# Substitutions in a minibinder against an ArnR1-like domain

The starting design is an 84-residue helical minibinder set against an ArnR1-like winged helix-turn-helix domain-containing protein from Nitrososphaeria. All structures and binding effects here are computed predictions, not experimental findings.

Target sequence: MADRRRFSVEYTMFSILEYMNALRQPVSKYHITTKVPGISSQRPDRISQIVDMLEKNGYVEALQTANVTYYQISQKGRDAYNRWIKEFLDFMRSL

Starting binder: SMDNKYKYLMKLLEGNDDELRFGIQGILYFIIKLAENPKFSKEQWRELFKKFAEWLAKRYGLSPEVVEALEEFFEELVEEMEDQ

A model of the two together, with the target as the first chain:
């Protein structure tokens, strides 16, 4: 299990998207770095860089306020996550 | 190493459109999550991962080079597991 952290960029990306797909409200980066299950042991700056990458690629949206940037999953992000789980379930049914 | 195998697989997939690459990454995420709570021996995982590679290859039309890289990544994942 130690090597899961070596490719954890993708694990972290999808963990964030899975978590955010269940949310109905935008959240801060601090919330993401501290509350997403399975990734809270990672460095917060690494998680923050991955959130920035998700935003850059259109999977999450940033909402600017005067004091804090909030994030929410985009429709592209929801559609992508739902397709991933559907493909995985289709494989499992084919066994 | 597993990290090197994963990076090589992702490099090969960059030659495809983003939706294909993200589709495969998403499926790999669920496979990795499934492997975090192993109920199976290493041999049983190898059989399952062989079926995953074959299914992905057929579903996405993966080239033999991509399939080989995927299989090498799966073998590294198995090597990191504890025996049952």

Binder helix 2 lies across the target's aromatic residues, including Tyr11, Phe14, Trp84 and Phe88, with salt bridges to Glu18 and Arg83. Helix 1 meets target Arg6, Phe7 and Glu10, while helix 3 covers target Glu87, Phe91 and Leu95. Each round substitutes binder residues in the template, the best design so far.

## p.Phe22Asp

With p.Phe22Asp, predicted association with the target seems to deteriorate. Phe22 rests against target Tyr59 and Trp84, a surface that probably suits a small carboxylate poorly. The variant cannot be placed confidently and is dropped.

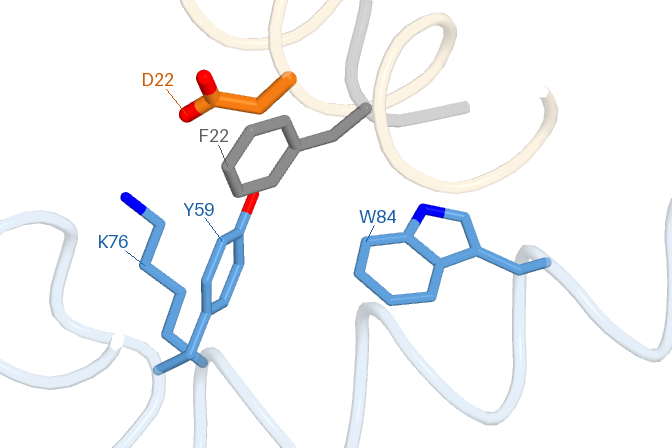
p.Phe22Asp near target Tyr59, Lys76 and Trp84, with the old side chain gray, the new one orange and target residues blue. Dashes in these pictures mark polar contacts in a single prediction; only those that persist from model to model count as bonds in the text.

## p.Tyr29Phe

p.Tyr29Phe appears to improve predicted binding. Removing the hydroxyl costs a hydrogen bond to target Glu18, but the ring still lies against target Tyr11 and Phe14, suggesting that packing matters more here. Binder Tyr60 also gains a hydrogen bond to target Glu87. This variant becomes the template.

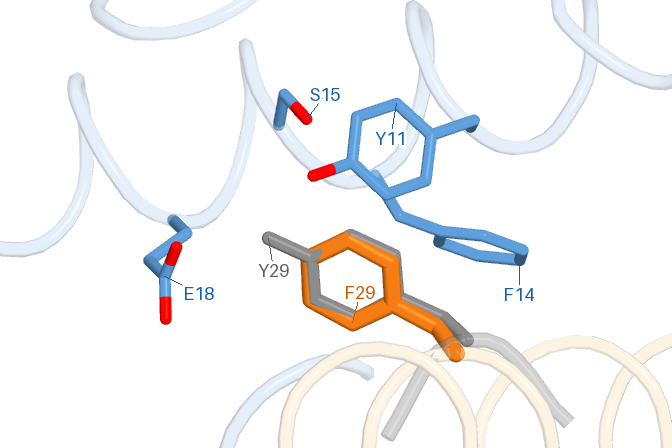
p.Tyr29Phe beside target Tyr11, Phe14, Ser15 and Glu18.

## p.Asp3Trp/p.Trp55Leu

The model suggests that p.Asp3Trp/p.Trp55Leu lowers affinity. In the template, Asp3 touches target Arg6 and Trp55 spans target Glu87, Asp90 and Phe91. Either added bulk or the lost indole could be responsible. No reliable pose emerges, and the template stays.

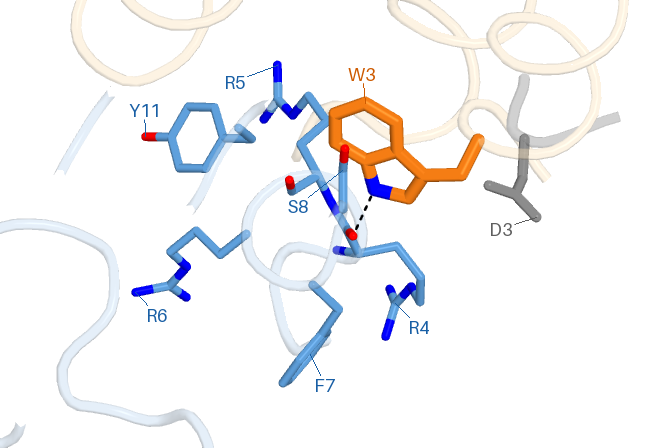
p.Asp3Trp near target Arg6, Phe7 and neighboring residues.

## p.Leu48Phe/p.Lys51Glu

The p.Leu48Phe/p.Lys51Glu variant is predicted to bind less tightly than the template. Leu48 and Lys51 contact target Phe91 and Leu95, respectively. A larger ring or reversed charge may disturb this nonpolar patch, but the variant's placement is uncertain. Neither substitution is kept.

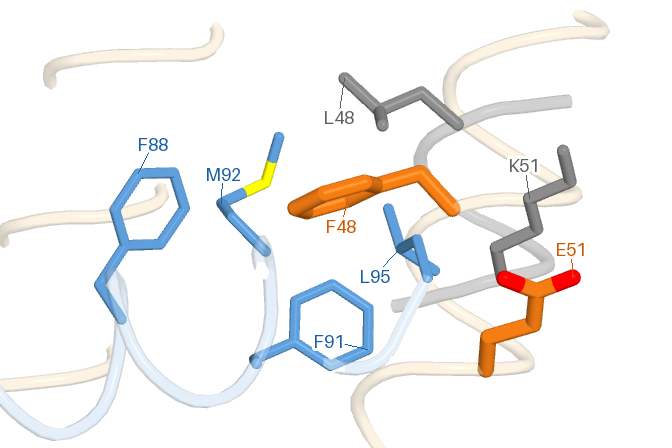
p.Leu48Phe/p.Lys51Glu beside target Phe88, Phe91, Met92 and Leu95.

## p.Phe29Leu/p.Glu36Arg/p.Met81Val

In silico, p.Phe29Leu/p.Glu36Arg/p.Met81Val should lower affinity. The binder shifts, and Leu29 meets target Glu10 instead of Tyr11 and Phe14. Arg36 only grazes the target, and binder position 81 has no stable contact before or after. Lost aromatic packing is a plausible but unisolated cause, and the set is discarded.

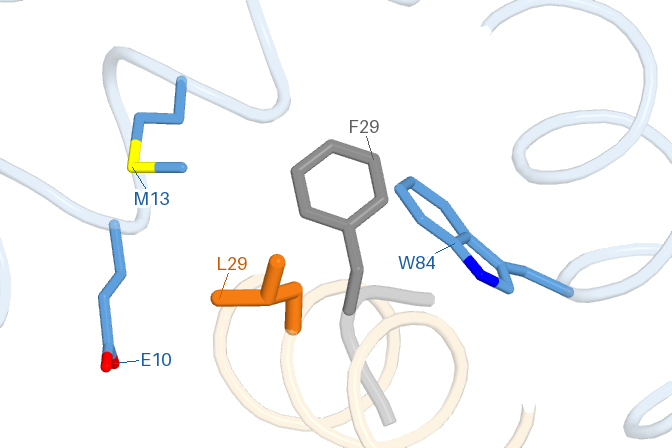
p.Phe29Leu near target Glu10, Met13 and Trp84, with the old binder overlaid on the new pose.

## p.Gln25His/p.Ile27Ala/p.Phe29Tyr

For p.Gln25His/p.Ile27Ala/p.Phe29Tyr, modelled binding probably deteriorates. The template's Gln25 lies against target Glu10 and Phe14, and Ile27 against target Glu87. Restoring Tyr29 reverses an earlier gain, although the other substitutions may contribute. The pose is unresolved, and the template stands.

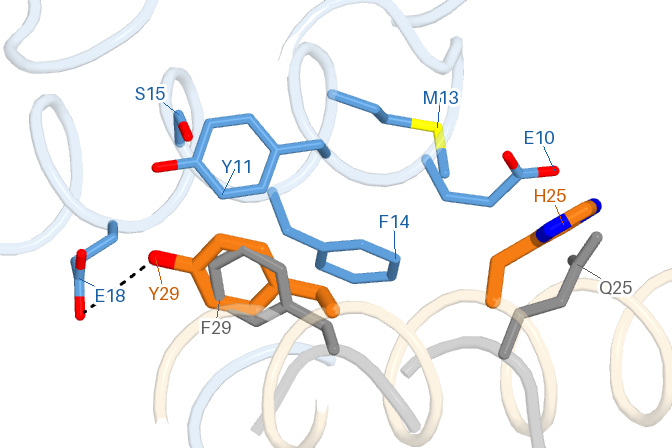
p.Gln25His and p.Phe29Tyr near target Glu10, Tyr11, Phe14 and Glu18.

## p.Ile32Val

With p.Ile32Val, predicted association seems to improve greatly. Valine keeps the contact with target Phe7 while shedding one carbon. Binder Tyr6 gains a hydrogen bond to target Glu10, and binder Trp45 and Leu48 reach target Phe88 as Phe30 leaves it. The smaller side chain may let the helices settle better. This becomes the template.

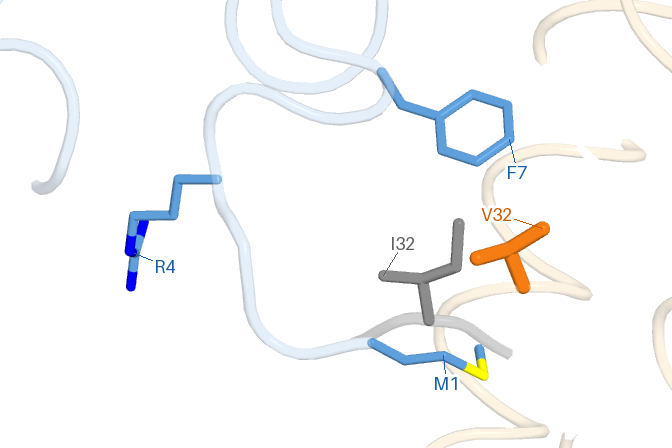
p.Ile32Val beside target Met1, Arg4 and Phe7.

## p.Glu36Phe

p.Glu36Phe appears to impair predicted binding severely. Glu36 only brushes target Met1, and the ring finds just marginal contact with target Ala2, Arg5 and Tyr11. Binder Tyr6 and Gln25 lose their hydrogen bonds to target Glu10, which may explain the decline. The substitution is dropped.

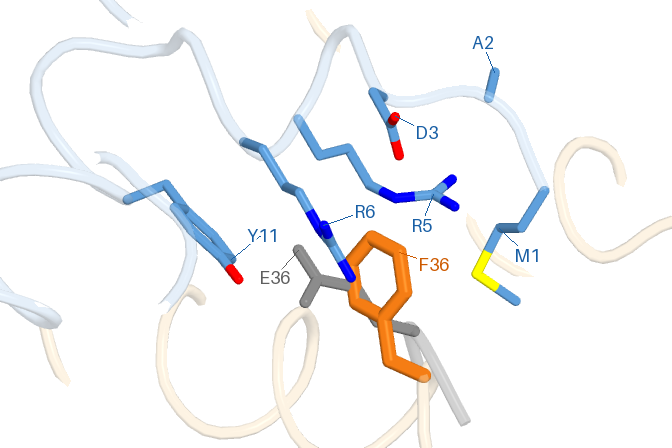
p.Glu36Phe near target Ala2, Arg5 and Tyr11, with the old binder overlaid on the new pose.

## p.Phe22Met/p.Val32Arg/p.Glu36Phe

The model suggests that p.Phe22Met/p.Val32Arg/p.Glu36Phe leaves affinity far lower. In a shifted pose, Met22 makes only glancing contact where Phe22 was well packed, and Phe36 meets target Arg5 and Tyr11. Arg32 trades target Phe7 for polar bonds to Ser8 and Glu10, which apparently cannot compensate as helix 1 also leaves Phe7. The template is retained.

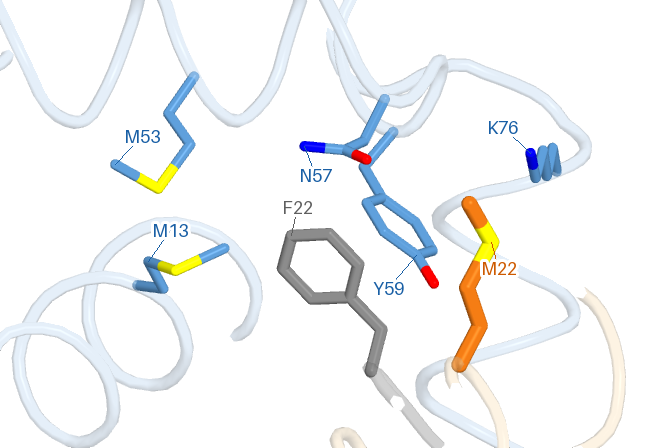
p.Phe22Met near target Met13, Met53, Asn57 and Tyr59.

## p.Glu36Met

Taken alone, p.Glu36Met is expected to bind far less tightly than the template. Methionine reaches target Arg6 and Tyr11, but binder Asp3 loses its salt bridge to Arg6, and binder Tyr6 its hydrogen bond to target Glu10. As with phenylalanine, a hydrophobic residue here seems to unsettle helix 1. Glu36 stays.

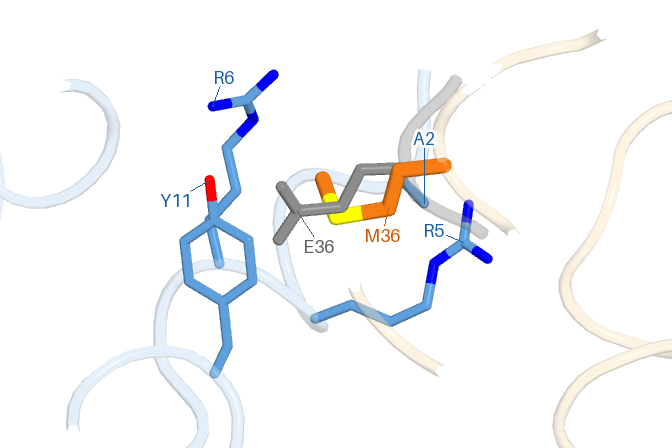
p.Glu36Met near target Arg5, Arg6 and Tyr11, with the old binder overlaid on the new pose.

## p.Val32Arg

In silico, p.Val32Arg should lower affinity sharply. Arginine finds no stable partner, and target Phe7 loses contact with binder positions 2, 6, 29 and 32. A long, charged side chain probably disrupts this nonpolar cluster, so Val32 remains.

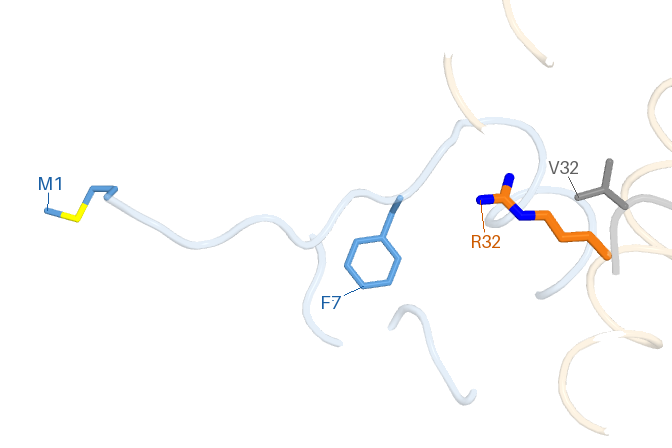
p.Val32Arg near target Met1 and Phe7.

## p.Gln25Asn/p.Gly26Trp

For p.Gln25Asn/p.Gly26Trp, modelled binding probably deteriorates greatly. The shorter Asn25 loses the hydrogen bond to target Glu10. Where glycine scarcely meets the target, Trp26 presses against its Phe14, Leu17, Tyr81 and Trp84, and the binder moves. Crowding is plausible, though the two effects are inseparable. Both are discarded.

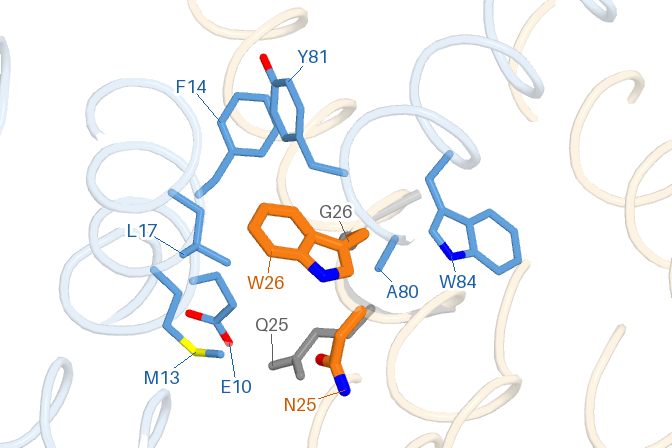
p.Gln25Asn/p.Gly26Trp among target Glu10, Phe14, Leu17, Tyr81 and Trp84.

## p.Gly26Ala

With p.Gly26Ala, predicted association seems to weaken. The added methyl contacts target Phe14 and Trp84, but binder Phe30 and Ile27, respectively, lose those same partners. Alanine may displace its neighbors in this pose, and the template keeps glycine.

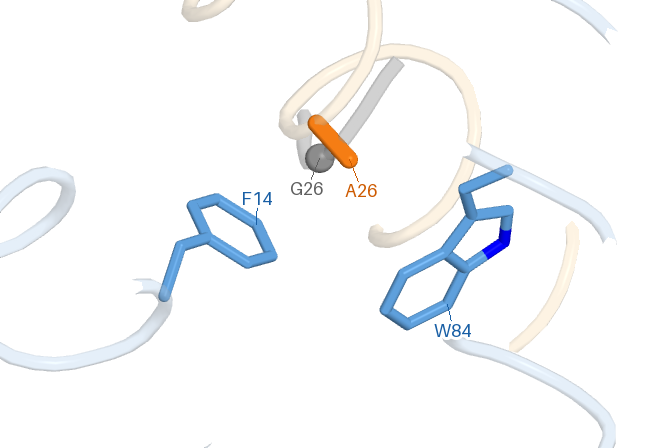
p.Gly26Ala beside target Phe14 and Trp84.

## p.Tyr6Ser/p.Leu48Glu/p.Phe52Leu

p.Tyr6Ser/p.Leu48Glu/p.Phe52Leu appears to impair predicted binding severely. It removes the tyrosine that engages target Phe7 and Glu10, and introduces charge and a smaller side chain where Leu48 and Phe52 cover target Phe88. Any of these could matter. No dependable pose results, and the template stays.

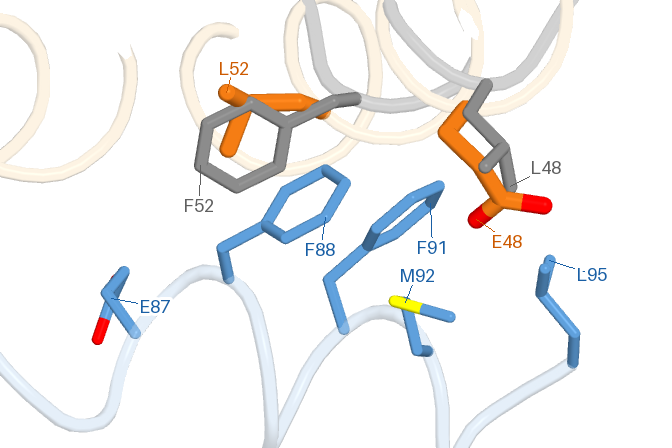
p.Leu48Glu and p.Phe52Leu near target Glu87, Phe88 and Phe91, with the variant overlaid on the earlier pose.

## p.Phe22Met/p.Ile27Gln/p.Arg59Lys

The model suggests that p.Phe22Met/p.Ile27Gln/p.Arg59Lys raises affinity. The pose shifts, and flexible Met22 keeps target Met13 and Tyr59 while adding Phe14 and Trp84. Gln27 replaces isoleucine's packing with a hydrogen bond to the target Trp84 backbone, and Lys59 preserves the salt bridge to target Glu87. Binder Glu19 also pairs with target Arg83. No single substitution can be credited, and all three enter the template.

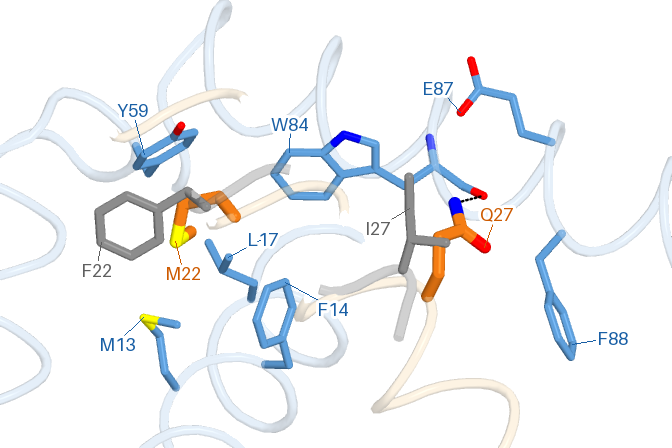
p.Phe22Met and p.Ile27Gln among target Met13, Phe14, Tyr59, Trp84 and Glu87.

## p.Asp3Asn/p.Gly26Ala

The p.Asp3Asn/p.Gly26Ala variant is predicted to bind more tightly than the template. Asn3 gives up the contact with target Arg6, while Ala26 packs against target Phe14 and Trp84 where glycine hardly reached. Since alanine alone fared worse earlier, the shifted pose may now accommodate it, or Asn3 may supply the gain. Both are kept.

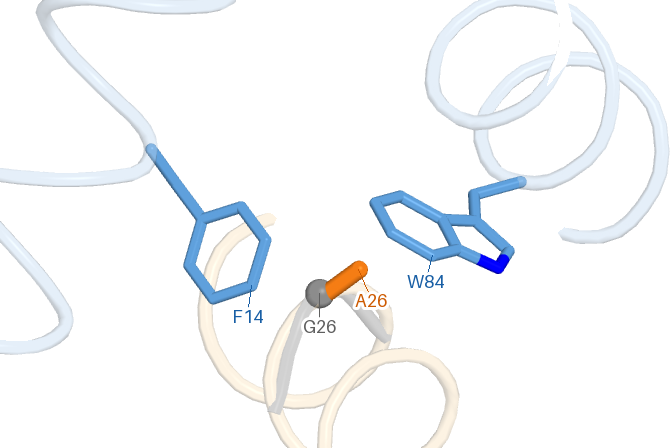
p.Gly26Ala against target Phe14 and Trp84.

## The resulting design

The best design carries p.Asp3Asn/p.Phe22Met/p.Gly26Ala/p.Ile27Gln/p.Tyr29Phe/p.Ile32Val/p.Arg59Lys. Its interface is modelled confidently, and its predicted binding is far better than the starting design's.

Final binder: SMNNKYKYLMKLLEGNDDELRMGIQAQLFFIVKLAENPKFSKEQWRELFKKFAEWLAKKYGLSPEVVEALEEFFEELVEEMEDQ

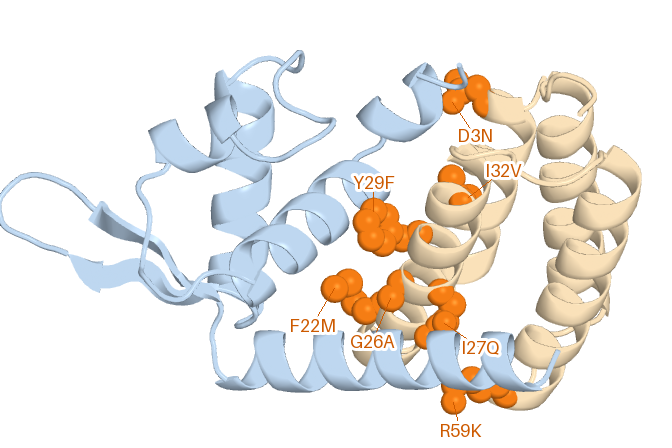
The final complex, with the target pale blue, the binder pale orange and side chains that differ from the start as orange spheres.

## What the predictions favor

The predictions favor nonpolar coverage of the target's aromatic surface. Binder Met22 and Ala26 meet target Phe14 and Trp84, Phe29 covers target Tyr11 and Phe14, and Phe30 lies against target Tyr81, Trp84 and Phe88. Binder Leu48, Phe52 and Trp55 extend this coverage to target Phe91.

Polar partners complete the modelled interface: binder Tyr6 with target Glu10, Glu19 with Arg83, Gln27 with the Trp84 backbone, Lys33 with Glu18, Glu36 with Tyr11, and Lys59 with Glu87.

The clearest preferences are phenylalanine over tyrosine at binder position 29 and compact valine at 32. Position 26 seems to need a small residue, with the choice depending on context. The predictions disfavor aspartate at 22, arginine at 32, and phenylalanine or methionine at 36, where added local contact comes with losses elsewhere.